# Design review: a minibinder against an Aurantimicrobium prevent-host-death protein

The target is a prevent-host-death protein from an unclassified Aurantimicrobium, possibly a single domain of it. The site is a mostly helical surface where hydrophobic side chains lie among charged ones.

Target sequence: MSVTLERKVFQSSELSRQPLPVFEAATVEPVEITRRDDDTLVLMSKRENDARDRLLELAAQIIAITVEDDPRPLGERCADVFNWMWALDAVDREQCALDLIRASRASFATKKAYLAMTELASWQATAAALADDLSNEPIQWHDINEPVEKP

Starting minibinder, 92 residues: MIEVVAYDSEDGYAELKDGDEIRAHHDADDALSFFAAIFRRMTAIEFRGFLKRYRNPSELLAFLEKNGLLDELSPEQLEALQEAIEAEEKAQ

Computed backbone of the complex, before any changes:
């Protein structure tokens, strides 16, 4: 198992005296900051925090989709919520839905939000590339046949 | 067109492999398996964050009761769900 075994811990005095090592560690993964008479705090990058928020949002969306009694294929139901999936063909829509579910389960099992977020970003990029290909059809029809006219 | 992927169907999706058309299969029971897998892995804090993003905690409770999934929630998760329902009622 390659999951990080423990979170690095710093005292608040260490942060005050030498902040750079603490910031560098927190950029890699969340760290704990202990305080003498107060609750321990967690310090993490904004990127990590945003990824965790996005993971919870993704999970809520998937759960809402599955609670509905809808006989359509899962990919179509997901595409009604994630509209960019409509640029995918039917096979890819279904695979995308499965990949997002699997990546979400993996993210919760490992506590690594980036697994789900990377999968989501990858499929979004694929959908965007396909949409660009469809929009790049030749327009020789207008350039060849007609003078420039108002629409 | 060719079969897609060997996918373990713990979530209820069947693999289609024979060079036939690709088929995705999703039953209601598969959705229940997904719920169990996700909630079982959430900490209480993560579950509270999930509940803030899910619009209708009363509907979720009813769904879990109907499908026998309440036992999949930890005591702390059940407490969080009840608190979310109470907050929803006060907001009305």
């Amino acid at each position: 198992m390659s999951v990080t075994l423990e979170r690095k811990v710093f005292q608040s005095s260490e942060l005050s005296r030498q902040p750079l090592p603490v910031f560098e560690a927190a950029t890699v993964e969340p760290v704990e900051i202990t305080r003498r008479d107060d609750d321990t705090l967690v310090l993490m990058s904004k990127r990590e925090n945003d990824a965790r928020d996005r993971l919870l949002e993704l999970a809520a969306q998937i759960i809402a989709i599955t609670v509905e009694d809808d006989p359509r294929p899962l990919g179509e139901r997901c595409a009604d919520v994630f509209n960019w999936m409509w640029a995918l063909d039917a096979v890819d829509r279904e695979q995308c839905a499965l990949d997002l579910i699997r990546a979400s389960r993996a993210s919760f099992a490992t506590k690594k939000a980036y697994l789900a977020m990377t999968e989501l970003a990858s499929w979004q990029a694929t959908a965007a590339a396909l949409a660009d290909d469809l929009s790049n059809e030749p327009i020789q029809w207008h350039d060849i046949n007609e003078p420039v006219e108002k629409p | 067109m060719i079969e897609v992927v060997a996918y373990d169907s713990e979530d209820g999706y069947a693999e289609l492999k024979d060079g036939d058309e690709i088929r995705a299969h999703h039953d209601a029971d598969d959705a229940l398996s997904f719920f169990a897998a996700i909630f079982r892995r959430m900490t209480a804090i993560e579950f509270r964050g999930f509940l803030k993003r899910y619009r209708n905690p009363s509907e979720l409770l009813a769904f879990l009761e109907k499908n026998g999934l309440l036992d999949e929630l930890s005591p702390e998760q059940l407490e969080a769900l009840q608190e979310a329902i109470e907050a929803e009622e006060k907001a009305q």

All structures and outcomes here are computational predictions, and none comes from an experiment. Each trial mutates the binder and is compared with the best design so far, on which it is built. Mutations carry forward only where stated.

## Helices 2 and 3 at the edges of the site

Trial 1 makes p.Gly49Glu in helix 2, and the predicted effect is positive, so it is kept. Both residues only graze target Leu56, but the binder shifts, bringing its Asp27 against target Arg105 and its Ser33 into a hydrogen bond with that arginine. Glutamate may also steady the helix better than flexible glycine.

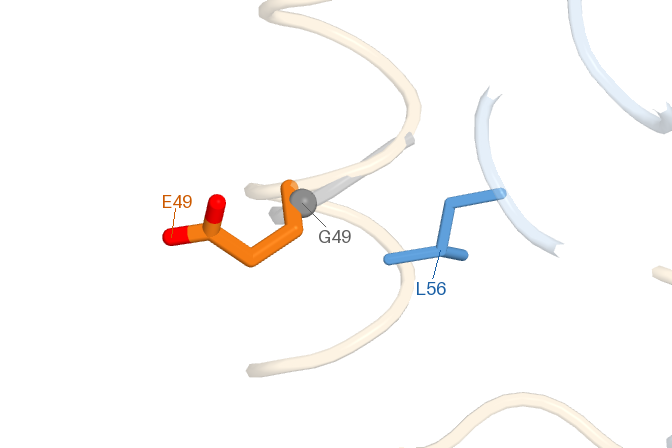
The p.Gly49Glu mutation near target Leu56, with the old side chain in gray, the new one in orange and the target in blue. These views use one predicted model apiece and draw its polar contacts as dashes; the text follows the consensus of the predictions, so the two can differ.

Trial 2, p.Glu46Arg in helix 2, is far inferior by the score. Binder Glu46 forms a salt bridge with target Lys111, whereas the arginine variant cannot be placed reliably. Reversing the charge probably turns attraction into repulsion.

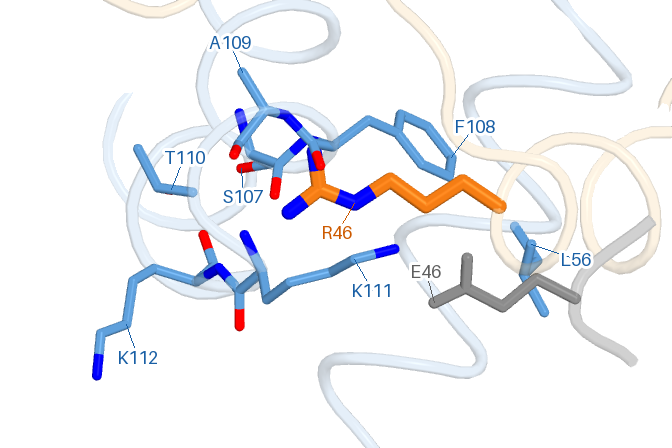
The p.Glu46Arg variant laid onto the earlier pose, near target Leu56, Phe108 and Lys111.

In trial 3, p.Phe63Tyr in helix 3 has a roughly neutral predicted effect. Either ring rests on target Val67, which suggests room for the hydroxyl. Binder Asp27 moves off target Arg105 at no evident cost.

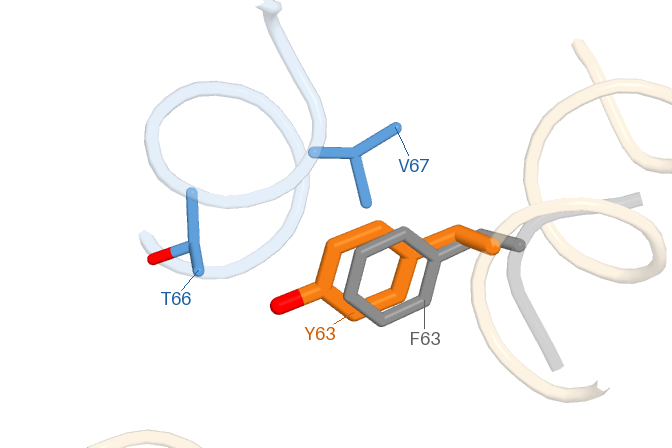
The p.Phe63Tyr mutation beside target Thr66 and Val67.

## Helices 1 and 2 on the hydrophobic face

Trial 4 introduces p.Arg41Trp at the end of helix 1, with a negative predicted effect. Like arginine, tryptophan contacts target Phe108 and Ala109 and keeps a backbone hydrogen bond to target Lys111. The pose shifts, but these contacts do not explain the decline.

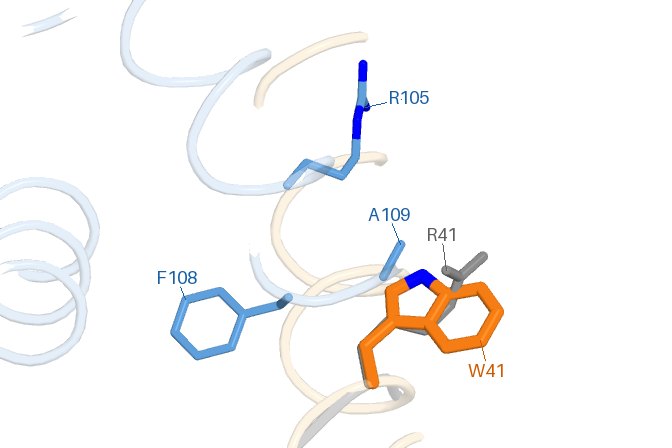
The p.Arg41Trp mutation with target Arg105, Phe108 and Ala109.

Trial 5 pairs p.Arg41Ile with p.Thr43Tyr in the following loop and is far inferior by the score. Before, binder Arg41 lies against target Phe108 and Ala109, and binder Thr43 brushes target Lys111; afterward, no dependable pose emerges. A branched residue at the helix end or a bulky ring in the loop could be responsible.

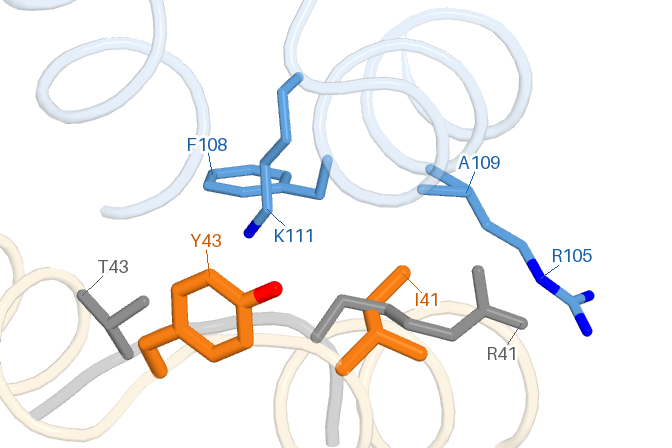
The p.Arg41Ile and p.Thr43Tyr mutations with target Arg105, Phe108, Ala109 and Lys111.

For trial 6, p.Phe50Tyr in helix 2, the predicted effect is strongly negative. Phenylalanine sits on target Ala60 and Ile63, and adding a hydroxyl leaves the binder's placement uncertain. This nonpolar patch probably offers a buried polar group no partner.

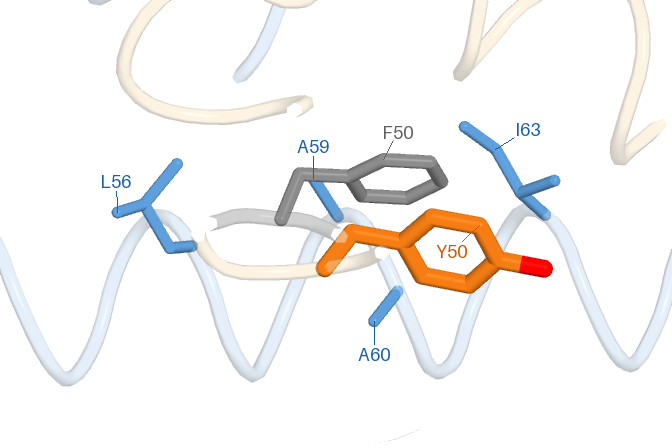
The p.Phe50Tyr variant laid onto the earlier pose, with target Leu56, Ala59, Ala60 and Ile63.

Trial 7 combines p.Phe34Ile and p.Phe35Leu in helix 1 and is superior by the score; both carry forward. Binder Ile34 retains target Ile101 and Arg105 but gives up Ile62 and Ile63, while binder Leu35 retains target Ile63 and Thr66 but gives up Val67. Binder Tyr7 reaches target Ala106, and binder Ser33 loses its hydrogen bond. Smaller hydrophobic residues may let the helix settle better, though neither mutation is tested alone.

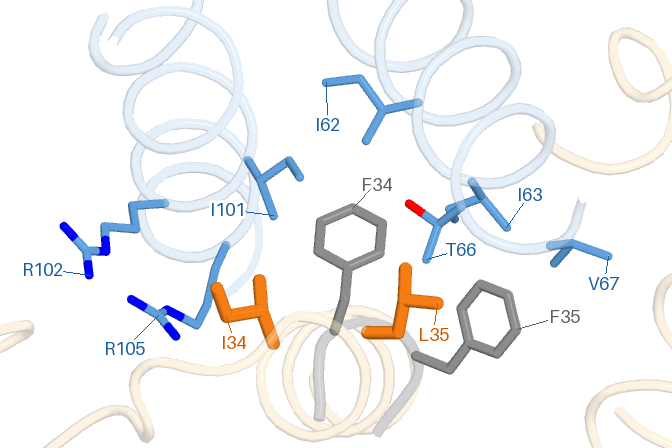
The p.Phe34Ile and p.Phe35Leu mutations among target Ile62, Ile63, Thr66, Val67, Ile101 and Arg105.

Trial 8 joins p.Arg23Leu in a loop to p.Arg53Thr in helix 2, with a strongly negative predicted effect. Binder Arg23 has no lasting target contact, whereas binder Arg53 forms a salt bridge with target Asp53 and leans on target Leu56. The variant has no reliable pose, plausibly for want of that bridge, although the loop mutation may contribute.

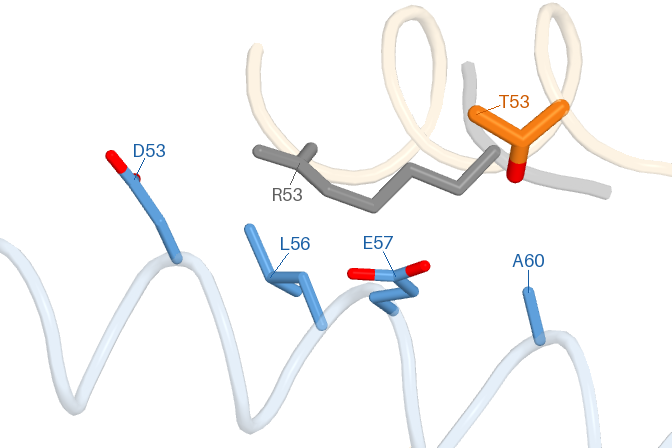
The p.Arg53Thr mutation with target Asp53, Leu56, Glu57 and Ala60.

## Helix 3 and the rim of the interface

Trial 9, p.Ser58Arg in helix 3, is about level by the score. Neither residue engages the target steadily, and binder Tyr7 slips off target Ala106 without apparent penalty.

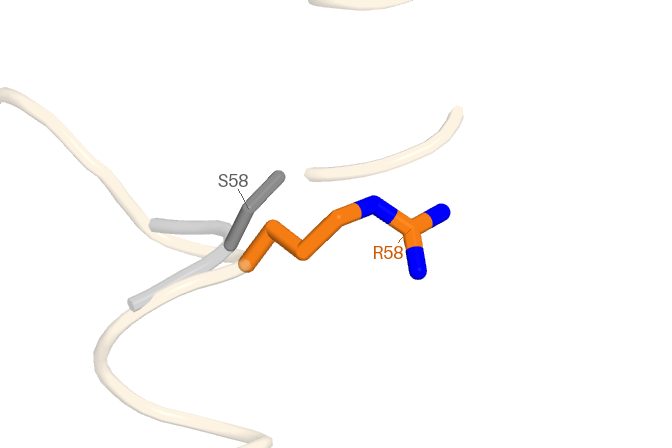
The p.Ser58Arg mutation, with no target residue near enough to draw.

Trial 10 makes p.Ala31Leu in helix 1 and p.Phe63Leu in helix 3, and the pair is far inferior by the score. Binder Ala31 skims target Thr66 and binder Phe63 covers target Val67, but the variant cannot be positioned with confidence. Crowding at position 31 and loss of the ring at 63 are both possible causes.

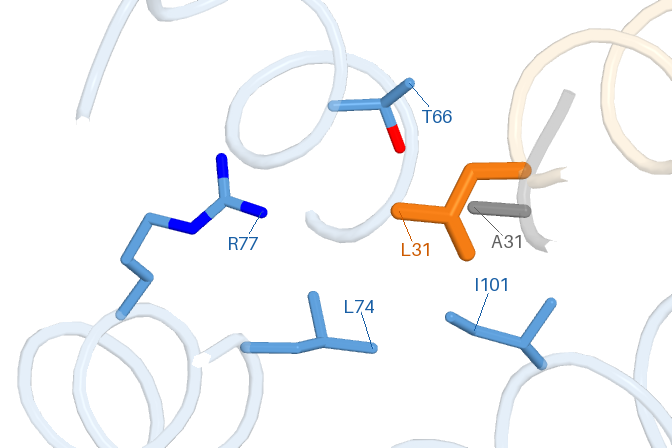
The p.Ala31Leu mutation with target Thr66, Leu74, Arg77 and Ile101.

In trial 11, p.Arg41Ala in helix 1 has a positive predicted effect and joins the best design so far. Alanine preserves the contacts with target Phe108 and Ala109 and the backbone hydrogen bond to target Lys111, although binder Tyr7 leaves target Ala106. These interactions need no long side chain, and the tryptophan and isoleucine trials fit a preference for a small one.

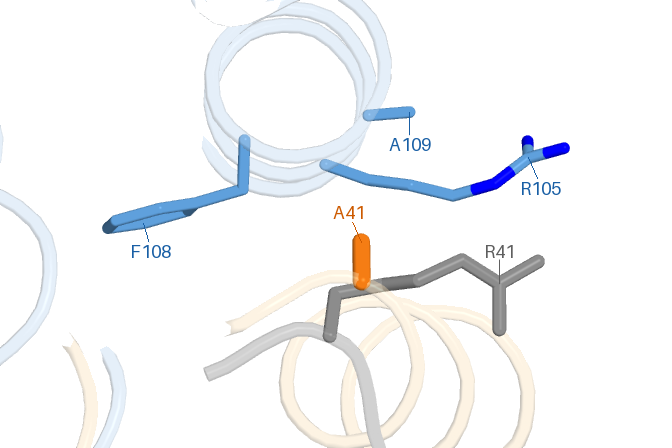
The p.Arg41Ala mutation beside target Arg105, Phe108 and Ala109.

Trial 12 places p.Glu59Phe in helix 3 and is far inferior by the score. The ring keeps glutamate's contact with target Val67 and adds target Glu68, while binder Tyr54 loses target Ala60. A bulky group at this rim may disturb packing further in.

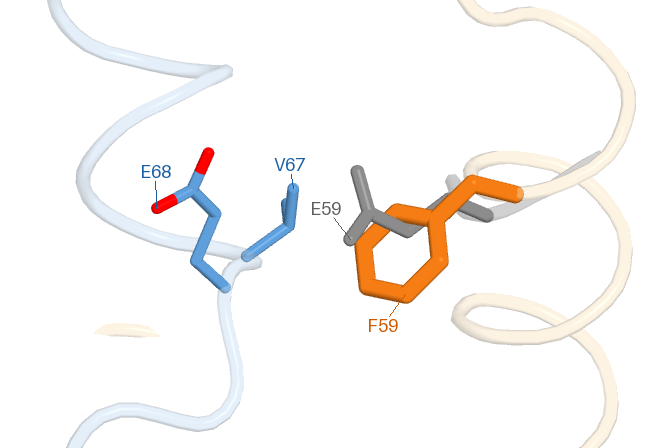
The p.Glu59Phe mutation next to target Val67 and Glu68.

## The central patch and its neighbors

The predicted effect of trial 13, p.Tyr54Ser in helix 2, is negative. Tyrosine spans target Ala60, Ile63 and Ala64, while serine scarcely reaches Ala60, probably leaving hydrophobic surface uncovered. Binder Arg53 also loses its packing and salt bridge with target Glu57.

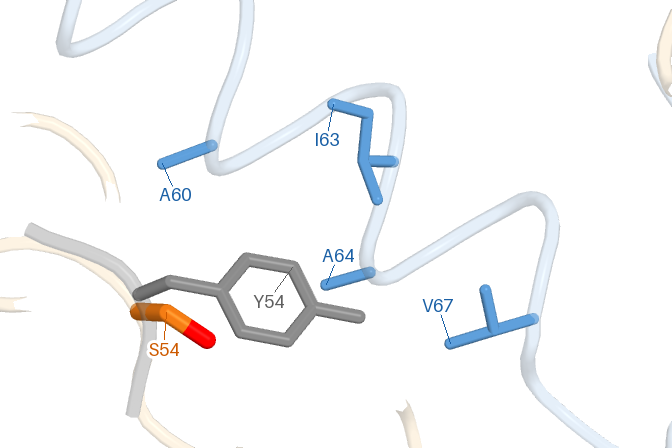
The p.Tyr54Ser mutation with target Ala60, Ile63, Ala64 and Val67.

Trial 14 combines p.Ile34Gln in helix 1 with p.Phe50Lys in helix 2 and is far inferior by the score. Binder Ile34 contacts target Ile101, Arg102 and Arg105, and binder Phe50 covers target Ala59, Ala60 and Ile63. The variant lacks a trustworthy pose, probably because one or both polar replacements are costly to bury.

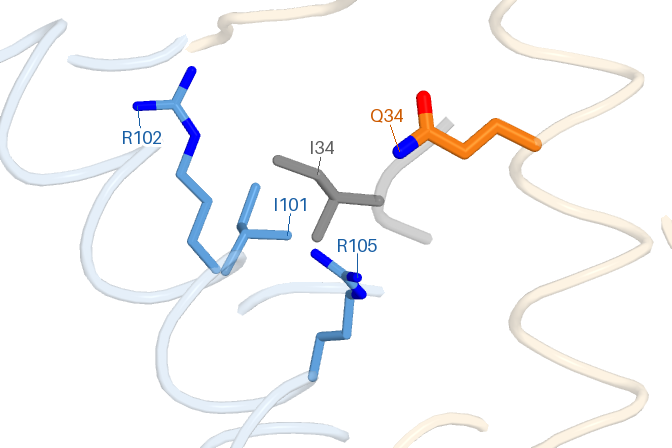
The p.Ile34Gln mutation laid onto the earlier pose, with target Ile101, Arg102 and Arg105.

Trial 15, p.Ile38Val in helix 1 with p.Leu60Phe in helix 3, has a strongly negative predicted effect. Valine keeps target Arg105 and Phe108 but loses Ile101, while phenylalanine presses on target Ile63 and Val67, which leucine only grazes. Binder Ala41 loses its backbone hydrogen bond, and binder Tyr54 leaves target Ala60. Either size change could be unsettling the fit.

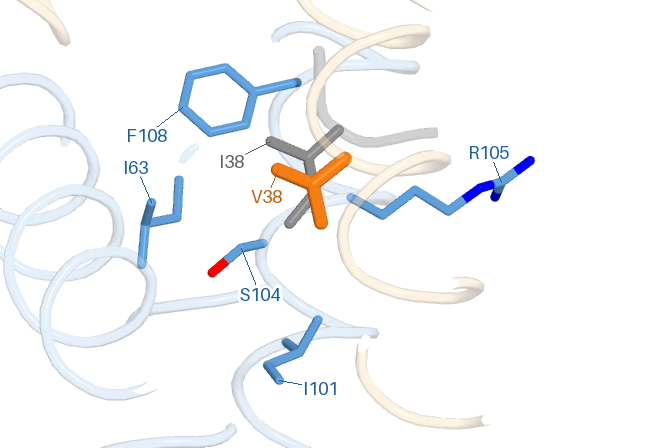
The p.Ile38Val mutation among target Ile63, Ile101, Ser104, Arg105 and Phe108.

With p.Phe39Gln in helix 1, trial 16 is far inferior by the score. Phenylalanine meets target Ile63, whereas glutamine finds no steady partner, suggesting that this position needs hydrophobic bulk. Binder Ile38 also loses target Arg105, and binder Arg53 its salt bridge to target Glu57.

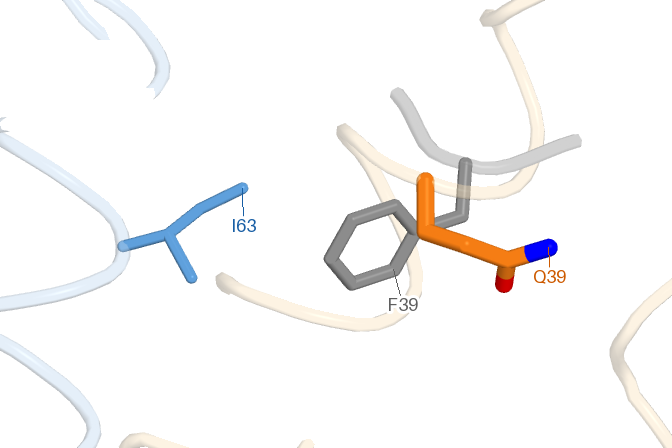
The p.Phe39Gln mutation near target Ile63.

Trial 17 pairs p.Ala6Glu in strand 1 with p.Phe50Val in helix 2 and is superior by the score, so both are kept. Position 6 makes no steady target contact before or after. Valine holds target Ala59 and Ala60 and trades Ile63 for Leu56, while binder Arg53 releases target Glu57. A compact nonpolar residue may suit this patch, consistent with the tyrosine and lysine results, but the gain cannot be assigned to either mutation.

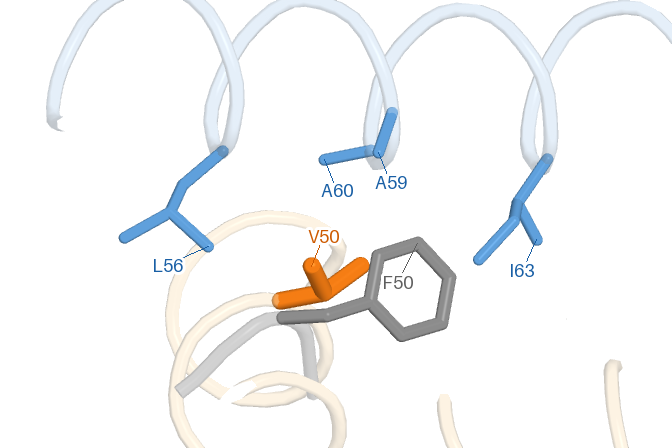
The p.Phe50Val mutation with target Leu56, Ala59, Ala60 and Ile63.

Trial 18 makes p.Asp27Ile in a loop and p.Ile38Leu in helix 1, with a roughly neutral predicted effect. Position 27 goes from brushing target Leu74 to resting on target Glu94, and position 38 exchanges target Ser104, Arg105 and Phe108 for Ile62. Binder Val4 and Tyr7 reach target Pro73, with Tyr7 also meeting target Arg72. Binder Ala41 loses its backbone hydrogen bond and binder Phe63 leaves target Thr66, so gains and losses may cancel.

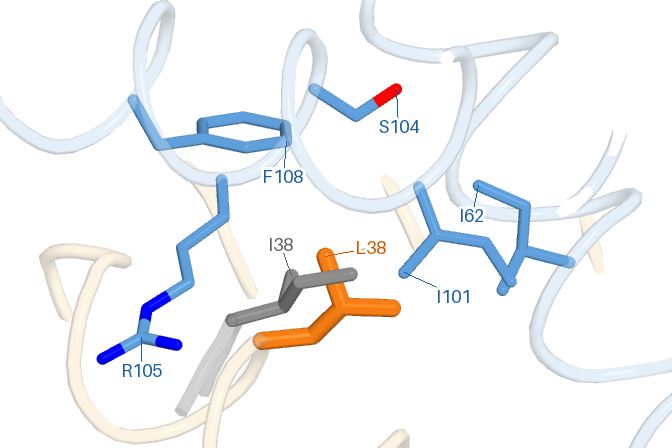
The p.Ile38Leu mutation among target Ile62, Ile101, Ser104, Arg105 and Phe108.

## The interface as a whole

The best design overall comes from trial 17 and carries p.Ala6Glu, p.Phe34Ile, p.Phe35Leu, p.Arg41Ala, p.Gly49Glu and p.Phe50Val. It is far superior to the start by the score, and its interface is predicted with confidence.

Final sequence: MIEVVEYDSEDGYAELKDGDEIRAHHDADDALSILAAIFRAMTAIEFREVLKRYRNPSELLAFLEKNGLLDELSPEQLEALQEAIEAEEKAQ

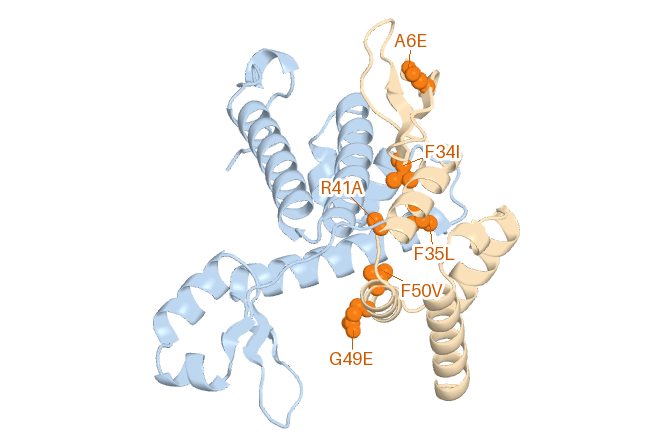
The final complex, with the target pale blue, the binder pale orange and side chains that differ from the start as orange spheres.

The predictions favor a hydrophobic binder face. Binder Ile34 and Ile38 cover the target helix bearing Ile101, Arg105 and Phe108, while binder Leu35, Phe39, Val50, Tyr54, Leu60 and Phe63 cover the stretch from target Leu56 to Val67. Aliphatic residues are favored at binder positions 34, 35 and 50, though only paired mutations support this. Aromatic rings fare better than the polar replacements tried at 39 and 54, position 63 accepts phenylalanine or tyrosine, and small alanine fares best at 41.

At the edges, the predictions favor binder Glu46 opposite target Lys111, glutamate over glycine at 49 and, less certainly, binder Arg53 opposite target Asp53. They argue against reversing the charge at 46, placing polar groups at 39 or 50, shortening 54 to serine, and adding bulky rings at 41 or 59.